A tryptophan in a loop, with a phenylalanine beside it, was the most distinctive residue of the site on this DUF3093 domain-containing protein. Every structure and binding effect described here was computed, and however plausible, none was measured.

The target sequence was: MVIEIDENEVRINAAHIEHKYLGEVKVLDIQEMRYARGRDADPSAFLAIRFWSPRGVLVRVKDSRDSTPYWLISSKRGDELAKAIG

The starting minibinder, 91 residues long, was: MKIIFNEDDPSAYRRNARWLRRNLRKLRRIARELANSRRSSKRRRRLLKKGVLLAKELQSQFGKDDERFKQYFEKLKSIAYYLGLEKFIRQ

Here is the predicted structure of the unmutated complex.
Amino acid sequence: MVIEIDENEVRINAAHIEHKYLGEVKVLDIQEMRYARGRDADPSAFLAIRFWSPRGVLVRVKDSRDSTPYWLISSKRGDELAKAIG
Amino acid sequence: MKIIFNEDDPSAYRRNARWLRRNLRKLRRIARELANSRRSSKRRRRLLKKGVLLAKELQSQFGKDDERFKQYFEKLKSIAYYLGLEKFIRQ
């Protein structure tokens, strides 16, 4: 899984979204990530997760035409990723 | 400015196959229980949500284009169709 971020968009493999459609970015520790994957999970969310990567970020989607509430992304560099997203 | 995060681990394929097999069995078990549950129950809806989340997590790990796991991806689609969840994995 390769995550590419430039001034216009966040891209994860073939999926992409412009920064203007992204809202709050939350860095998740191991427990928060477990809750996000199970107890608190929304089935409509976009998942970009890896089982060997227990931490990540949750990025809200603020486009009313998009049924995706958020992107859940595995990362060992969650703080850096969140800063890059904005 | 372009920033790249590489979260893949090429050495993970054997671990991924074992993990996939275990979780595919779990998904099949959920599907079997849903087939036996009464319609419109809270229990049926909770199982359906659990099955959807597991199917999406499995799909997220290996994608539809990974040939080594292509047979698991087709099984995931079949199980998702059985659960009425194809709308959540059509991406």

The binder's first strand paired with the target's N-terminal strand. The loop and helix that followed gathered around target W52 and F51, while the second helix ran along target residues A41 to F51.

The first mutant combined F5Q, N16K and Q61M. In the binder's strand, F5 had lain against target I3, I5, R77, E80, L81 and A84. N16, in the first helix, had touched target F51 and W52, and Q61, in the second, had hydrogen-bonded to the backbone of target I49 and F51. By prediction, the swaps left the binder holding the target more tightly, and all were kept. Q5 preserved the strand pairing and added hydrogen bonds to target S75 and the R77 backbone. K16 touched target W52, and M61 lay against R50, F51 and W52. The new polar anchoring or the methionine's cover of the aromatic rings may have helped, but no swap could be credited alone.

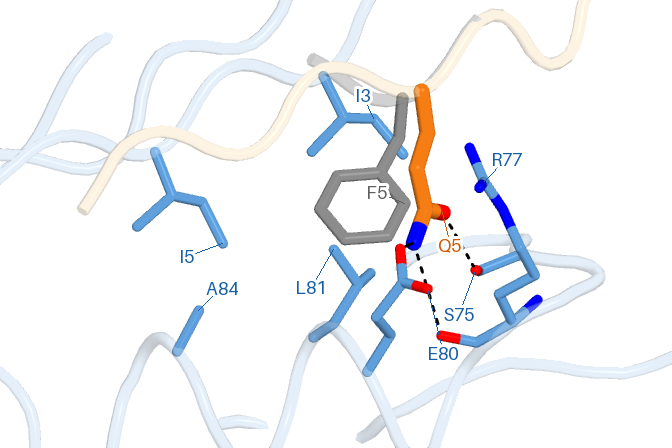
F5Q, with the old side chain gray, the new one orange, and target I3, I5, S75, R77, E80, L81 and A84 blue. In every panel, a dashed line is a polar contact in that particular model; a bond that most other predictions lack is treated as absent in the text.

E57L replaced a glutamate in the binder's second helix that had formed a salt bridge with target R37. Introduced into the running best, it produced a large loss in predicted binding. The mutant could not be placed reliably on the target. Leucine cannot pair with arginine's charge, which probably accounted for part of the loss.

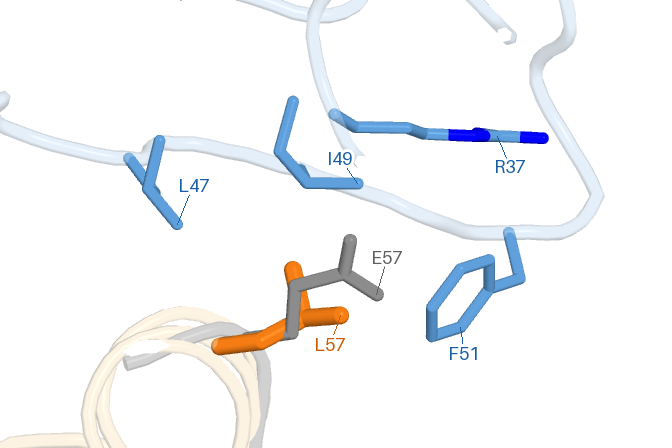
E57L, shown with target R37, L47, I49 and F51.

E7S shortened a residue in the loop after the binder's strand. The glutamate had paired backbones with target M1, rested against M1, S74 and S75, and hydrogen-bonded to W52, S53 and the K76 backbone. The computed verdict was a badly impaired binder. No dependable binding arrangement emerged, and serine was presumably too short to tie those separate stretches of the target together.

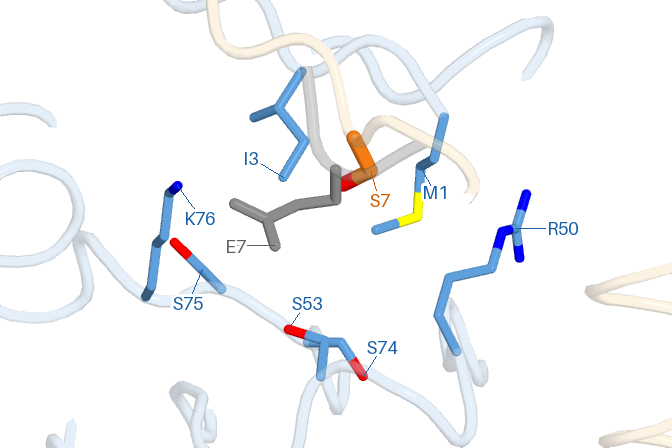
E7S among target M1, I3, R50, S53, S74, S75 and K76.

Another mutant combined E7R, K56D and M61L. Binder E7 had held that same network, K56 had touched target L47 and hydrogen-bonded to the backbone of P43 and A45, and M61 had covered target R50 to W52. With these swaps in place, the target was predicted to be engaged far worse than by the running best. The complex was too uncertain to read. Either charge reversal could have done harm, and aspartate cannot donate hydrogen bonds to backbone carbonyls as lysine does, but the effects were inseparable.

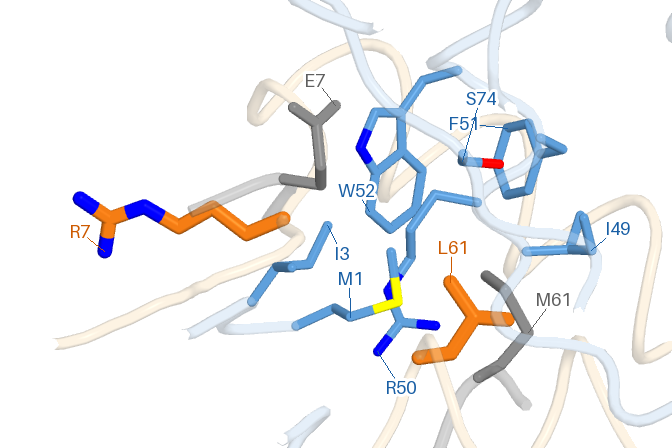
E7R and M61L, laid onto the earlier design's pose, with target M1, I3, I49, R50, F51, W52 and S74.

K2R, Q5L and K56R also came together. Binder K2 had only grazed target I5 and D6, whereas Q5 had hydrogen-bonded to target S75 and R77, and K56 to P43 and A45. This form of the binder was predicted to grip far less tightly. It found no convincing position on the target. Leucine would forfeit glutamine's side-chain hydrogen bonds, though the starting design had managed with phenylalanine there, and either arginine might also have been responsible.

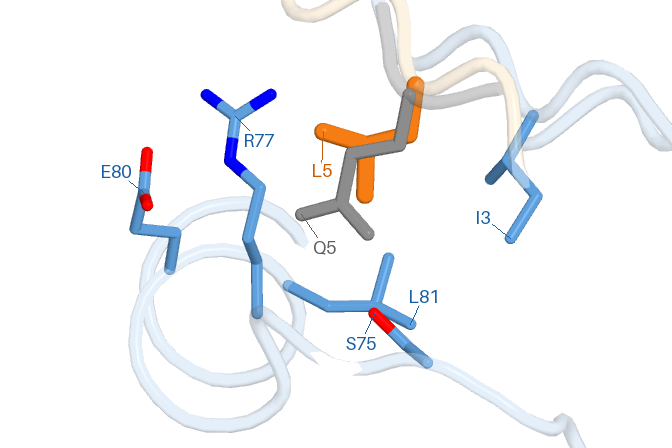
Q5L beside target I3, S75, R77, E80 and L81.

M1Q changed the binder's own first residue, which had brushed target I5, D6 and E7. The swap probably left the binder holding more tightly, according to the model, and it was carried forward. Q1 still only skimmed target I5 and D6. Elsewhere, the backbone of binder K87 gained a hydrogen bond to target S44, and that of binder I4 lost one to target R77. These contacts did not clearly explain the gain.

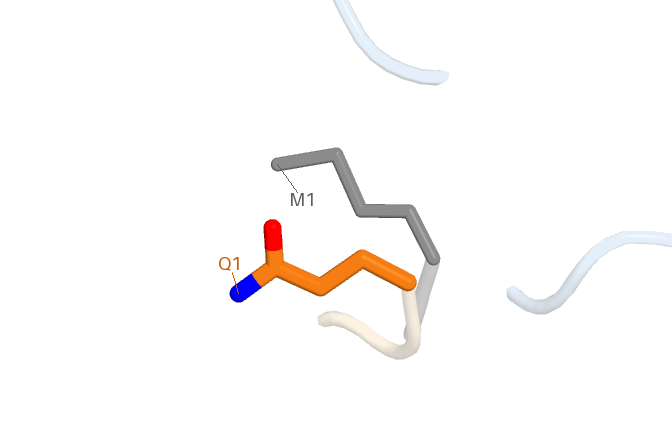
M1Q, with no target residue near enough to be drawn.

F88W enlarged an aromatic residue in the binder's fourth helix that had rested on target P43. Introduced into the running best, it produced a gain in predicted binding and was retained. W88 met the same proline. Proline rings sit well against aromatic faces, so the broader indole probably covered it more fully.

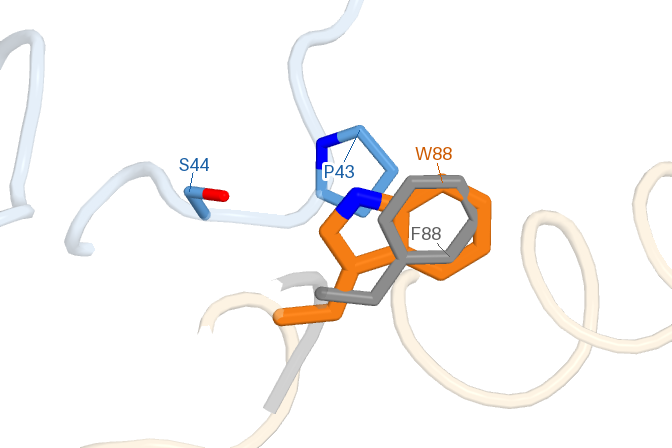
F88W next to target P43 and S44.

K2R was then tried alone, at the binder lysine that had lightly touched target I5 and D6. The predicted verdict was a severely impaired binder. R2 formed a salt bridge with target E4 but also came close to target R11, and binder S60 lost its hydrogen bond to the target L47 backbone. Repulsion between the arginines may have outweighed the new bridge. This swap could also have contributed to the loss seen when it accompanied Q5L and K56R.

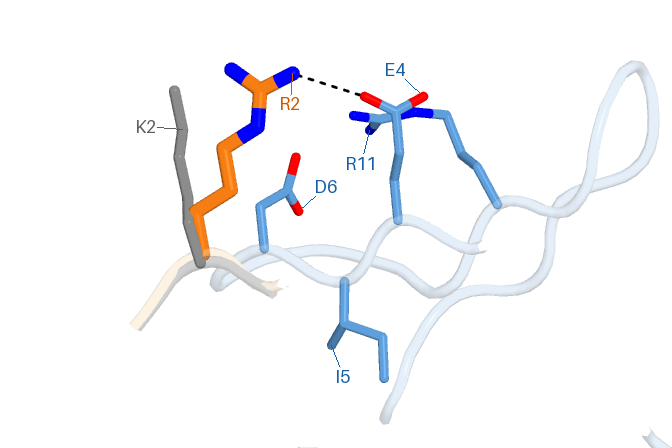
K2R with target E4, I5, D6 and R11.

N6Y put a ring on the binder's strand, where asparagine had made only glancing contact with target M1 and V2. With it in place, modelled engagement was worse than for the running best. Y6 settled against target V2, but neighboring Q5, while gaining contact with target I3, lost its hold on L81 and its hydrogen bonds to E80 and the R77 backbone. The tyrosine seemed to have gained its contact at its neighbor's expense.

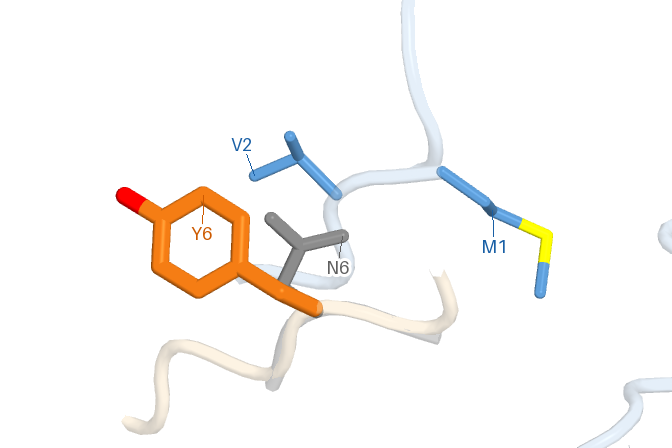
N6Y alongside target M1 and V2.

W88L exchanged the binder tryptophan lying on target P43 for a smaller, aliphatic side chain. The leucine form was predicted to grip the target much less tightly. L88 still reached P43, and binder R90 gained a hydrogen bond to target S67. Since phenylalanine, tryptophan and leucine all touched the proline, what mattered was probably the breadth of aromatic surface offered to it.

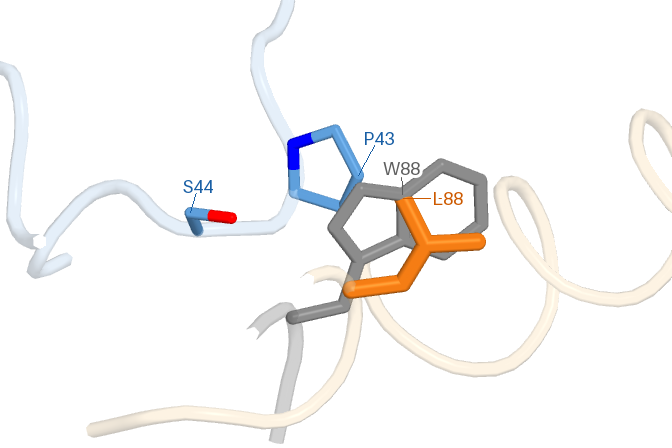
W88L next to target P43 and S44.

D9G removed a side chain in the binder's loop that had leaned on target W52. By the calculation, it left the binder holding less tightly. G9 made no lasting contact, binder M61 also came away from W52, and Q5 lost its hydrogen bond to target E80. Glycine may have both uncovered the tryptophan and loosened the loop.

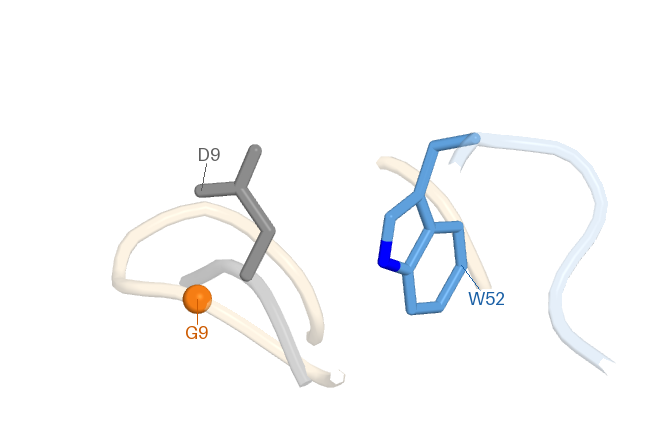
D9G beside target W52.

D8P altered the adjacent binder aspartate, which had touched target M1, hydrogen-bonded to its backbone and formed a salt bridge with target R50. In the running best, it produced a large computed loss of binding. P8 made a backbone hydrogen bond to target W52, and binder P10 moved against that ring, but binder E7 and A12 lost their contacts with it, and R15 left target F51. Proline apparently rearranged the loop besides removing the aspartate's interactions.

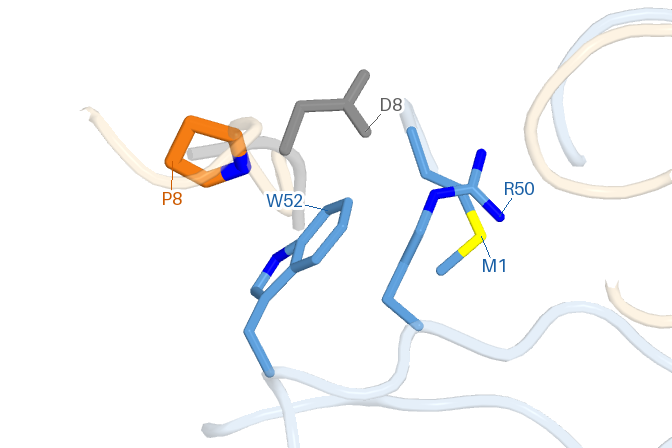
D8P with target M1, R50 and W52.

E7K reversed the charge of the binder glutamate that had linked target M1, W52, S53 and S74 to K76. The modelled verdict was an impaired binder. K7 scarcely reached target M1, and binder Q5 lost hydrogen bonds to target R77 and E80. New contacts, from binder N6 to target S74, D8 to W52 and K16 to F51, may have softened the loss. As neutral serine had fared worse still, glutamate's particular fit probably mattered beyond its charge.

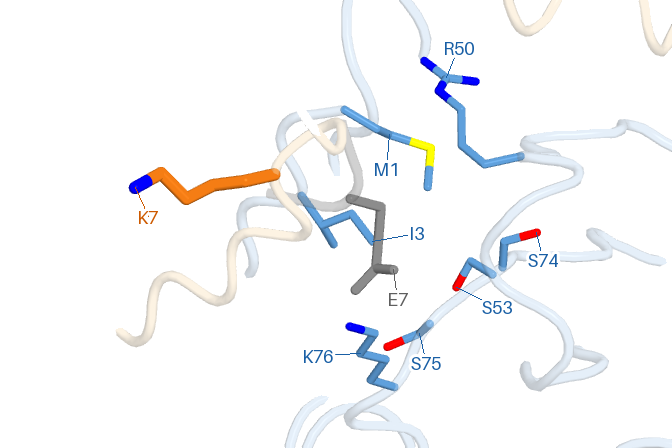
E7K among target M1, I3, R50, S53, S74, S75 and K76.

A12Y enlarged a binder loop residue whose methyl group had sat against target W52. With tyrosine there, predicted engagement was far worse than for the running best. Y12 still touched W52, but binder K16 now lay near the like charge of target R50, and binder K56 and S60 lost their contacts with target L47. The ring was likely too bulky, disturbing the fit as far away as the second helix.

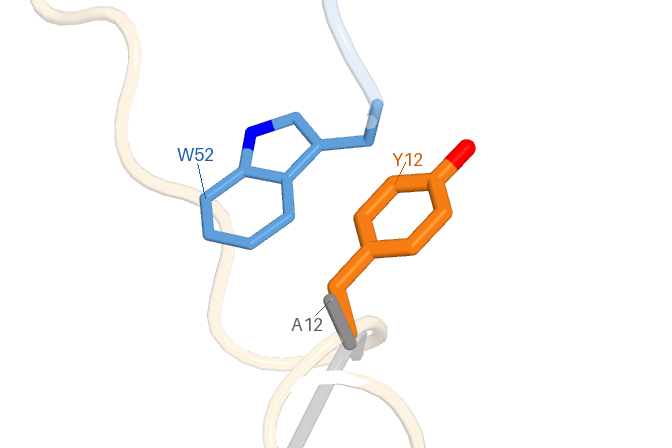
A12Y beside target W52.

D8L placed a hydrophobic side chain where the binder's aspartate had joined target M1 and R50. This form was expected to grip less tightly. Like proline, L8 traded those interactions for a backbone hydrogen bond to target W52, while binder E7 lost its own bond to that residue. The shared pattern suggested that the aspartate itself was valuable, with proline's rigidity adding a further cost.

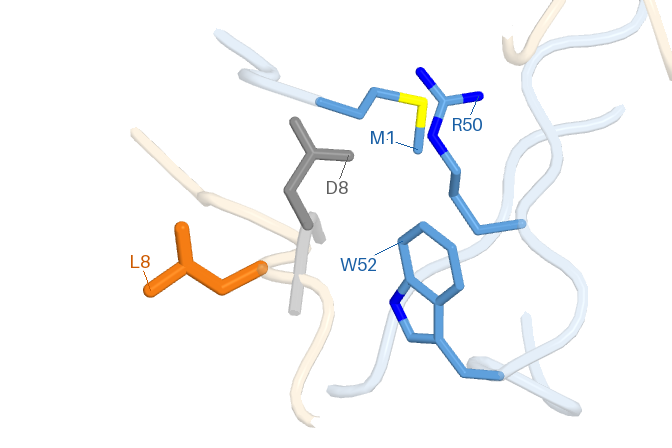
D8L with target M1, R50 and W52.

E57A trimmed the binder glutamate that had paired with target R37 and rested on I49. The prediction was that it left the binder holding less tightly. A57 only brushed target L47 and I49. Both alanine and leucine removed the charge, pointing to the salt bridge as the common cause, although the contacts did not explain why leucine cost more.

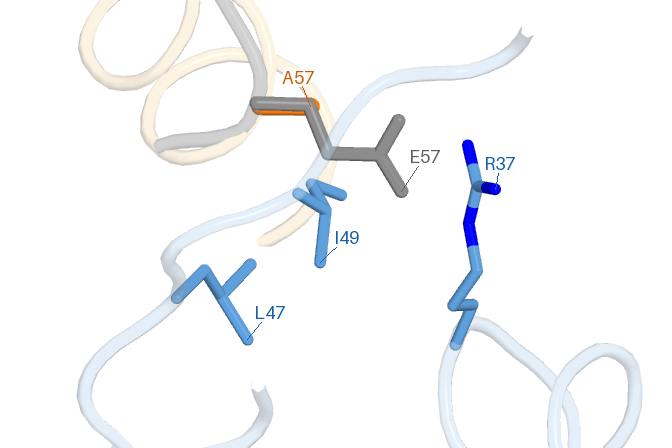
E57A, shown with target R37, L47 and I49.

The best design overall carried M1Q, F5Q, N16K, Q61M and F88W. It was predicted to bind far better than the start, with a confidently modelled interface.

Its sequence was: QKIIQNEDDPSAYRRKARWLRRNLRKLRRIARELANSRRSSKRRRRLLKKGVLLAKELQSMFGKDDERFKQYFEKLKSIAYYLGLEKWIRQ

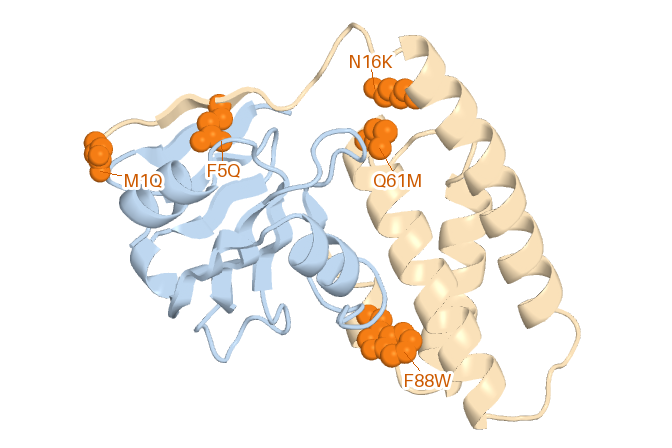
The whole final complex, with the target pale blue, the binder pale orange and the side chains that differ from the start as orange spheres.

The predictions favored a binder that paired its backbone at positions 3, 5 and 7 with target I5, I3 and M1, and placed acidic side chains precisely: glutamate at 7 for target S53 and the K76 backbone, aspartate at 8 for target M1 and R50, and glutamate at 57 for target R37. Target P43 was best served by a broad aromatic face at binder position 88, and target W52 by aspartate at 9 and a small residue at 12. Binder Q5, K16 and M61 were favored as a set, and Q1 for unclear reasons. Binder K49, K56 and S60 hydrogen-bonded to the target's backbone, and R15 and W19 covered target F51, though none was tested alone.

The changes to avoid, by the same predictions, were removing those acids, putting proline at binder position 8 or glycine at 9, adding tyrosine's bulk at 6 or 12, shrinking 88 to leucine, and placing arginine at 2, close to target R11.